The starting design is an antibody Fv with no reliably predicted way of sitting on its target, a tetratricopeptide repeat protein from Fusobacterium. All structures and binding outcomes here are computed, not measured.

Target sequence: MAANYEKMGDYENAAKYYFKVITEENRRDTWIYKKAGAVFKKIGKYVEALDCYKKAKEFNGKNSSKEIDAEIAWLERKMK

Starting design: VH: EVQLVESGGGLVQPGGSLRLSCAASGFGILKLYIHWVRQAPGKGLEWVASILSFFGVTYYADSVKGRFTISADTSKNTAYLQMNSLRAEDTAVYYCARQEFGEPIDYWGQGTLVTVSS VL: DIQMTQSPSSLSASVGDRVTITCRASQSILNDLAWYQQKPGKAPKLLIYSASSLQSGVPSRFSGSRSGTDFTLTISSLQPEDFATYYCQQYYMYPFTFGQGTKVEIK

Predicted starting complex, target first:
């Protein structure tokens, strides 16, 4: 349960479980990728966070999200 | 047993092209990164390109961007590196390596030699 | 880009010696640092990940440590099979970058 790990402050296990759920359930929704991205960012795994946020943006379709765009920009700047 | 087997290296003229293959066994390549890392004769290691097929993302070193293309065919459990407009400085042993999401690179193939020479 | 400055470039040691290799990152990489061993004609082999975690199957004489952006690989008692070239690698962000390598030779 990724949300339970996150509430307990165990962000490394939360990140692993979000990614496991995404891949085993073949998730294609913005919410789960945003959650995974946020947790990977919190533990300093910026490559993984960026990959998650880009997928979140993709599944948001042509709808824009200031939050997702800001996270991508922040991560890209951090990684330059 | 986890294995990565590179193939497709050889001798090529400057400006030429080669396609390298990285055949994986003992694990599926869909949910992890496959990297290409090269080592020029007598030199150190240089990361070249990465793919995570489940996300459809690719990354390239600046030195190869626009000339090299990484891809994967998950039904064949094989990643590829298409190398175009080859230069002498691309001469190296090319390794493929795997990295699980959130982890380090933990397995490397044995490499395939690419020689770019007139 | 993150530069990984590895030292020394080579060293000579005897079986049984304690060997220390250092790697400095040009900026913070947290604990996203790996150490590899490479023997001539062979692929690199992972020894240490997350700066200090020993990979499965790697002898306990290998250890890693971190102080800020300085990372150390230690071999507590060098064995004949440990003569090789060692590389550090940051996997904190692209482009992934390696140290220049340290060749450990028989004295």
């Amino acid at each position: 349960m990724a949300a339970n790990y996150e509430k307990m402050g165990d962000y490394e296990n939360a990140a692993k479980y979000y990614f496991k759920v995404i891949t085993e359930e073949n998730r294609r929704d913005t919410w789960i990728y945003k959650k995974a991205g946020a947790v990977f960012k919190k533990i300093g795994k910026y490559v993984e966070a960026l990959d998650c946020y880009k997928k979140a943006k993709e599944f948001n379709g042509k709808n824009s999200s200031k939050e997702i765009d800001a996270e991508i920009a922040w991560l890209e700047r951090k990684m330059k | 047993e986890v294995q990565l087997v590179e193939s497709g290296g050889g001798l090529v003229q400057p400006g030429g092209s080669l396609r390298l293959s990285c055949a994986a066994s003992g694990f599926g390549i869909l949910k992890l990164y496959i990297h290409w890392v090269r080592q020029a004769p007598g030199k150190g290691l240089e990361w070249v390109a990465s793919i995570l097929s489940f996300f459809g993302v690719t990354y390239y070193a600046d030195s190869v961007k626009g000339r090299f293309t990484i891809s994967a065919d998950t039904s064949k459990n094989t990643a590829y590196l298409q190398m175009n407009s080859l230069r002498a400085e691309d001469t190296a042993v090319y390794y493929c390596a795997r990295q699980e999401f959130g982890e380090p690179i933990d397995y490397w193939g044995q490499g395939t030699l690419v020689t770019v020479s007139s | 880009d993150i530069q990984m400055t590895q030292s020394p470039s080579s060293l000579s040691a005897s079986v049984g010696d304690r060997v220390t290799i250092t790697c400095r990152a040009s900026q913070s990489i947290l604990n996203d640092l790996a150490w590899y061993q490479q023997k001539p004609g062979k692929a690199p082999k992972l020894l240490i990940y997350s700066a200090s975690s020993l990979q499965s199957g790697v002898p306990s004489r290998f250890s890693g440590s971190r102080s800020g952006t300085d990372f150390t690989l230690t071999i507590s008692s060098l064995q004949p099979e440990d003569f090789a070239t060692y590389y550090c690698q940051q996997y904190y962000m692209y482009p992934f970058t390696f140290g220049q390598g340290t060749k450990v030779e028989i004295k």

Residues are numbered sequentially along each chain, not by an antibody scheme. Each mutant is compared with the parent sequence, the best design up to that point.

The first mutant combines Y to S at VH position 59, G to N at VH position 102 and Y to N at VL position 92. Predicted affinity rises, and it becomes the parent sequence. A defined pose emerges, with VL N92 in CDR-L3 hydrogen bonding to the backbone of target G44 and pairing backbone to backbone with target V47. In CDR-H3, VH N102 rests against target F40 and E48, bonds to K45 and reaches E48 through its backbone. VH S59, in CDR-H2, makes no lasting contact. This comparison cannot divide the credit among the three.

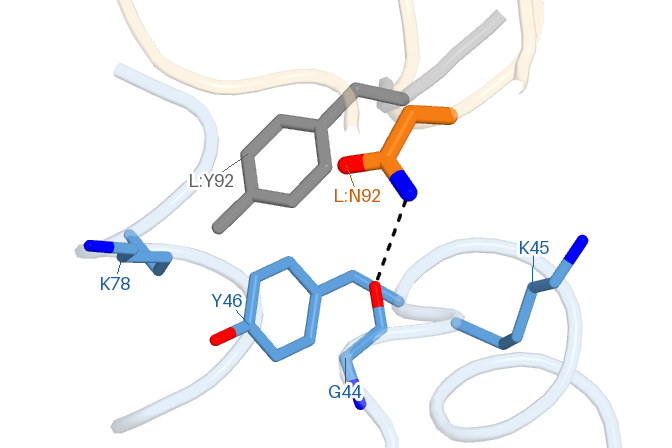
Y to N at VL position 92, with the old side chain gray, the new one orange, and target G44, K45, Y46 and K78 blue. Throughout, dashed lines are the polar contacts of just the one model drawn; only those that persist from model to model count as bonds in the text.

Y to N at VL position 94, in CDR-L3, is predicted to impair binding severely. The tyrosine lies against target V47, D51 and M79 and hydrogen bonds to D51, whereas the mutant has no dependable pose. Asparagine is probably too small and polar to cover this partly hydrophobic patch.

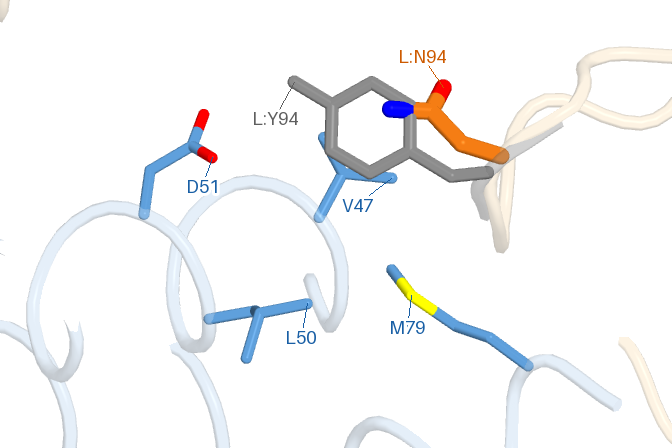
Y to N at VL position 94, near target V47, L50, D51 and M79.

With N to Y at VL position 92, predicted affinity falls sharply. Restoring this starting residue alone leaves the pose uncertain, so the earlier mutation here matters. The bulky ring may be unable to reproduce the amide's bond to the backbone of target G44.

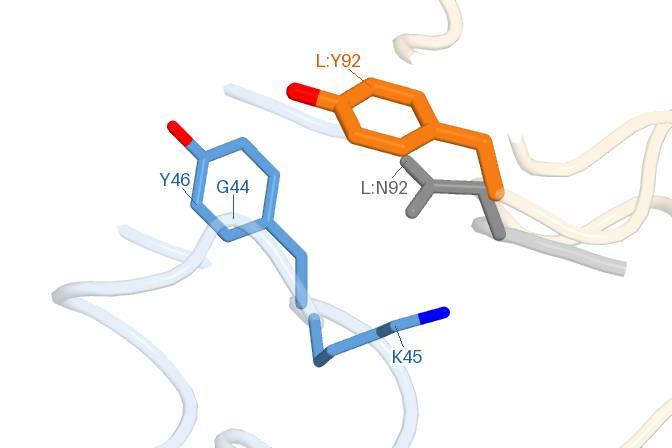
N to Y at VL position 92, beside target G44, K45 and Y46.

A mutant carrying Y to S at VH position 33, F to I at VH position 54 and N to A at VL position 92 scores far below the parent sequence. In the parent, VH Y33 in CDR-H1 touches and hydrogen bonds to target D51, VH F54 in CDR-H2 covers target I22, T23 and N26, and VL N92 bonds to target G44. All three side chains shrink and no clear pose remains, but their separate costs are unknown.

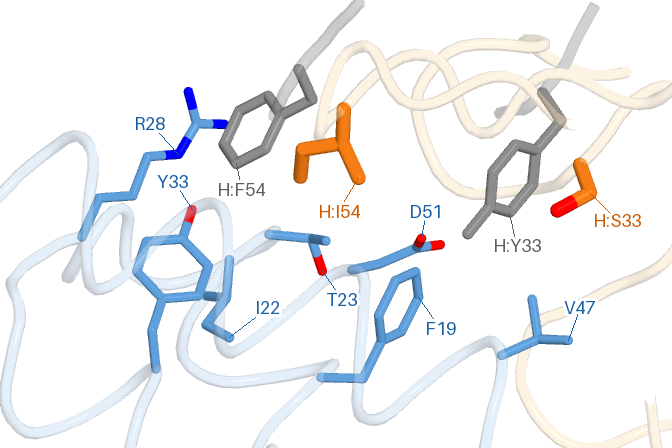
F to I at VH position 54 and Y to S at VH position 33, with target residues including I22, T23, V47 and D51.

For Y to H at VL position 94, the predicted effect is strongly negative. Histidine keeps a ring and can hydrogen bond, yet the mutant finds no settled pose. Being smaller and more polar, it likely cannot match tyrosine's coverage of target V47 and M79.

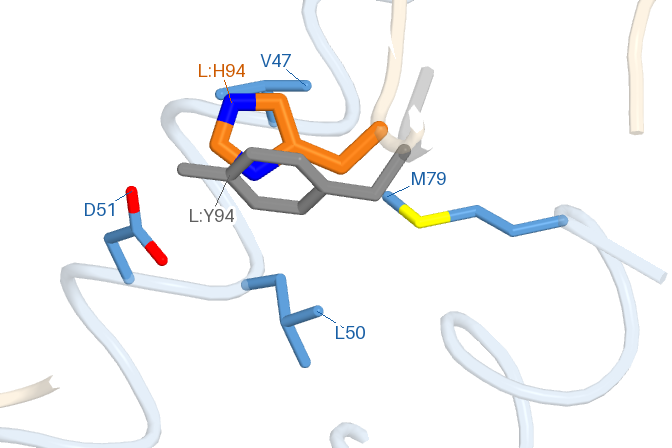
Y to H at VL position 94, laid onto the parent's pose near target V47, L50, D51 and M79.

Together, F to E at VH position 55, F to T at VH position 101 and D to E at VL position 32 are predicted to destabilize the complex greatly. In the parent, VH F55 in CDR-H2 nestles among target F19, Y33, D51, C52 and K55, while VH F101 in CDR-H3 meets target F19, F40 and E48. VL D32 in CDR-L1 forms a salt bridge with target K45. The mutant cannot be placed reliably. Losing two rings from a largely hydrophobic surface is a plausible cause, though the longer acid may contribute.

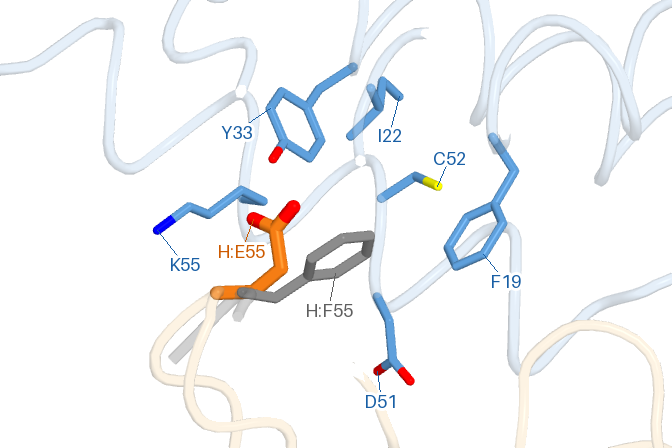
F to E at VH position 55, laid onto the parent's pose among target F19, I22, Y33, D51, C52 and K55.

The next mutant has K to Q at VH position 31, Y to I at VL position 94 and F to L at VL position 96. Predicted affinity falls steeply. The parent's VH K31, in CDR-H1, touches target T23 and bonds to its backbone, and both CDR-L3 rings lean on target V47. Smaller aliphatic side chains may enclose that valine poorly, but with three changes and no trustworthy pose, none can be singled out.

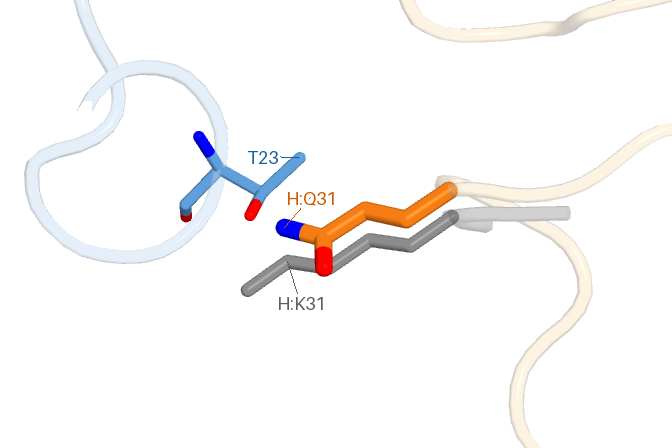
K to Q at VH position 31, laid onto the parent's pose beside target T23.

N to G at VH position 102 is predicted to improve binding greatly, and it is carried forward. Glycine, the starting residue, gives up asparagine's side-chain contacts with target F40, K45 and E48 but keeps the backbone bond to E48. Neighboring VH F101 now reaches target C52, while VL Y94 stops pressing on target D51. Removing the side chain may relieve crowding and let CDR-H3 settle. A successful combination can thus contain a mutation that is better undone.

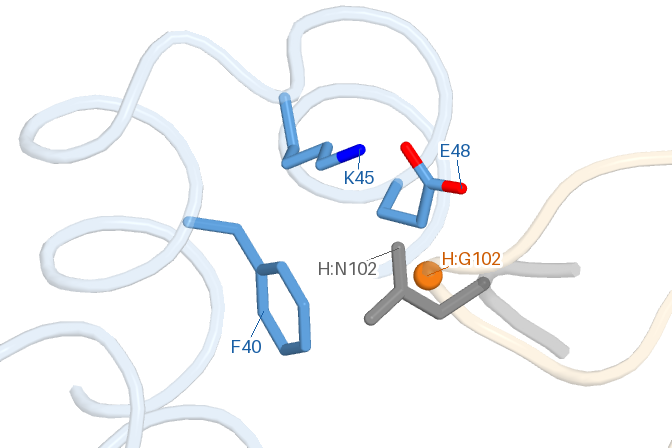
N to G at VH position 102, with target F40, K45 and E48.

F to R at VH position 101 has a large negative predicted effect. Arginine still touches target F19 and F40, but trades E48 and C52 for K16. A flexible, charged chain probably fills this aromatic site poorly, and it brings positive charge near a lysine.

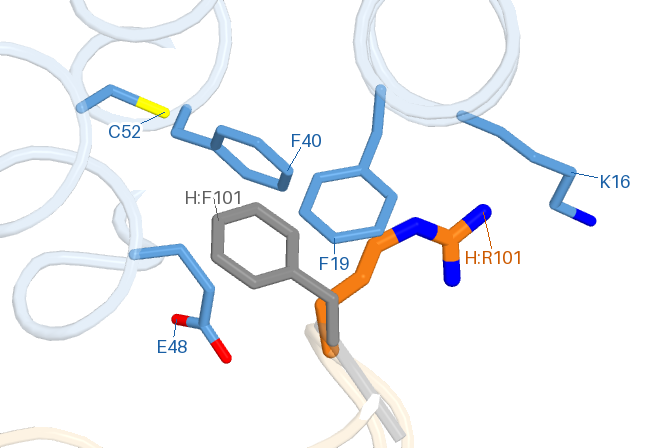
F to R at VH position 101, among target K16, F19, F40, E48 and C52.

Combining E to L at VH position 103, P to A at VH position 104 and N to Y at VL position 92 gives a mutant that scores far below the parent sequence. In CDR-H3, position 103 only grazes target E48 and position 104 has no consistent contact, before or after. VL Y92 touches and hydrogen bonds to target Y46, but the bonds to G44 and V47 disappear. VH F101 also loses target C52, and VL Y94 its bond to target D51. This fits the earlier result for tyrosine at 92, although the VH mutations may share the blame.

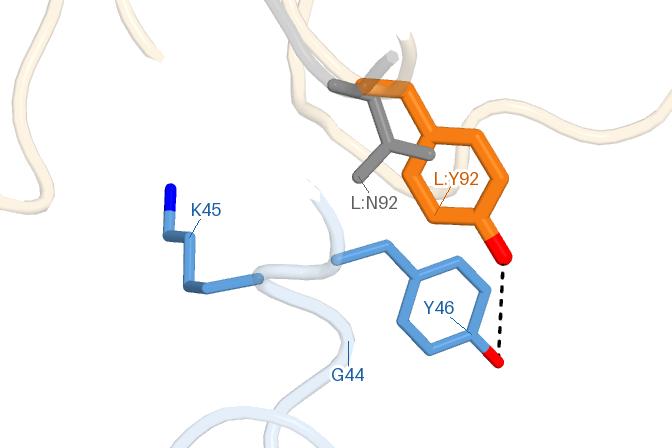
N to Y at VL position 92, with target G44, K45 and Y46.

On its own, E to L at VH position 103 is predicted to impair binding. Either residue merely brushes target E48, so the contacts do not explain the loss.

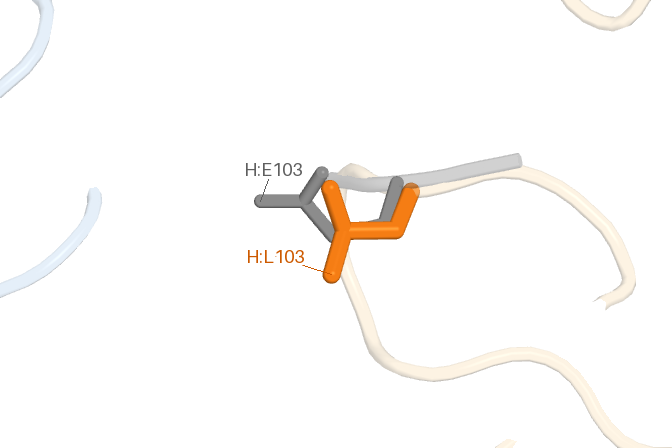
E to L at VH position 103, with no target residue close enough to draw.

N to Q at VL position 92 is predicted to stabilize the complex, and it joins the parent sequence. Glutamine keeps the bonds to target G44 and V47, adds a backbone-to-backbone bond with Y46 and lies against that residue. Elsewhere, VH Y33 gains target V47, while packing is lost between VH F54 and target I22, VL L30 and target G44, and VL D32 and target K45. The extra methylene may let the amide hold G44 while the backbones align better.

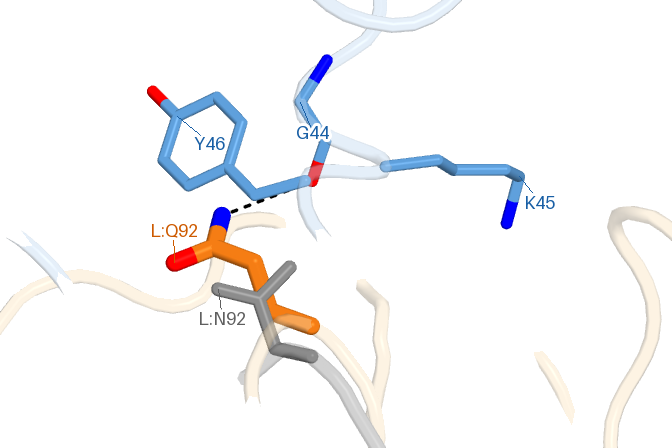
N to Q at VL position 92, beside target G44, K45 and Y46.

When E to L at VH position 103 is made in this new parent, predicted affinity falls. Glutamate lightly touches target K16 and E48, and leucine only E48. A weak attraction to the lysine may be lost, but such marginal contacts are thin evidence.

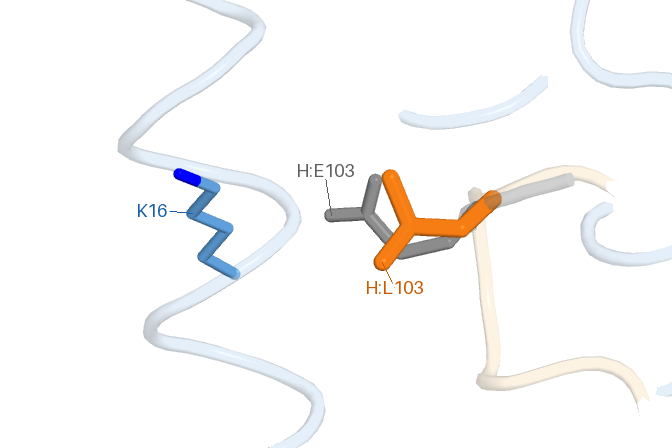
E to L at VH position 103, near target K16.

Another mutant joins S to Y at VH position 59, F to R at VH position 101 and E to L at VH position 103. The predicted effect is strongly negative, and the pose becomes uncertain. Of the three parent residues, only F101 has substantial contacts, with target F19, F40, E48 and C52. Both CDR-H3 mutations are unfavorable alone, so this says little about position 59.

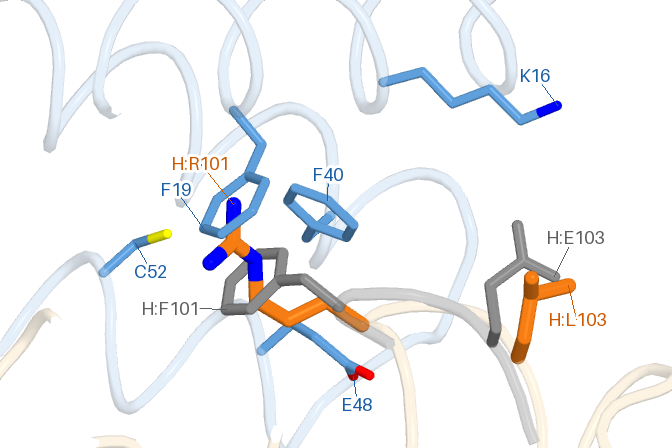
F to R at VH position 101 and E to L at VH position 103, laid onto the parent's pose with target K16, F19, F40, E48 and C52.

Made alone in the current parent sequence, F to R at VH position 101 scores below it. Arginine again exchanges target E48 and C52 for K16. New contacts from VH Y33 to target E48, VH L52 to target F19 and VL D32 to target K45 apparently do not make up for the ring.

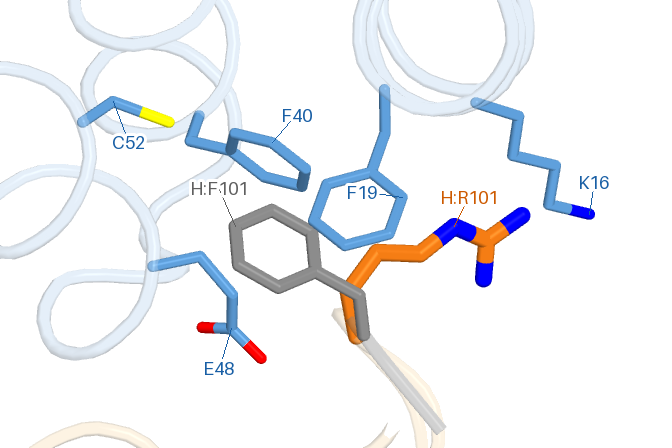
F to R at VH position 101, surrounded by target K16, F19, F40, E48 and C52.

Y to F at VL position 94 leaves predicted affinity essentially unchanged, and the parent sequence is kept. In this background either ring contacts only target V47, although the mutant loses the packing of VH Y33 on target D51. Set beside asparagine and histidine, this suggests that a large, hydrophobic ring matters more than the hydroxyl.

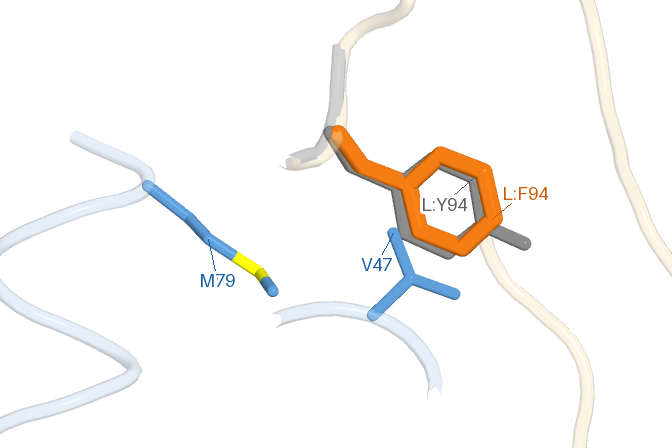
Y to F at VL position 94, with target V47 and M79.

The best design overall carries Y to S at VH position 59 and Y to Q at VL position 92. It scores far above the start and has a confidently predicted interface.

Final design: VH: EVQLVESGGGLVQPGGSLRLSCAASGFGILKLYIHWVRQAPGKGLEWVASILSFFGVTSYADSVKGRFTISADTSKNTAYLQMNSLRAEDTAVYYCARQEFGEPIDYWGQGTLVTVSS VL: DIQMTQSPSSLSASVGDRVTITCRASQSILNDLAWYQQKPGKAPKLLIYSASSLQSGVPSRFSGSRSGTDFTLTISSLQPEDFATYYCQQYQMYPFTFGQGTKVEIK

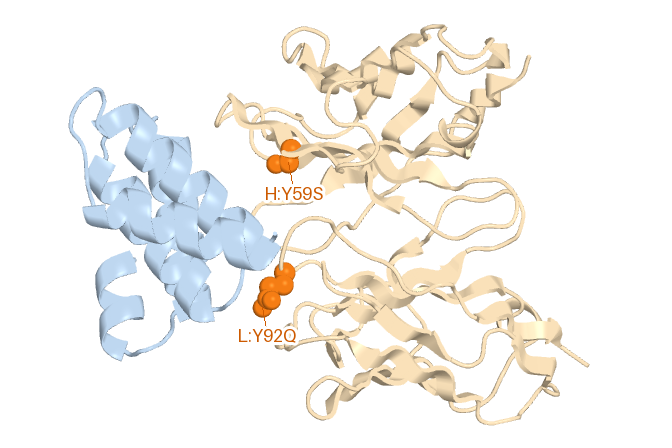
The final complex, with the target pale blue, the binder pale orange and the side chains that differ from the start as orange spheres.

Against this target, the predictions favor aromatic side chains on the helices and hydrogen bonds to the backbone around target G44 to V47. Phenylalanines at VH 55 and 101 cover the surface around target F19 and C52, with glycine preferred to asparagine at VH 102. Target V47 is met by tyrosine or phenylalanine at VL 94, alongside VL F96. VL 92 does best with an amide that reaches the backbone of target G44, glutamine ahead of asparagine.

Polar links complete the modelled interface, though none is tested alone: VH Y33 to target D51, VH Q99 to target E48 and VL D32 to target K45. The predictions disfavor tyrosine at VL 92, smaller polar residues at VL 94, arginine at VH 101 and leucine in place of glutamate at VH 103, even though that position hardly meets the target.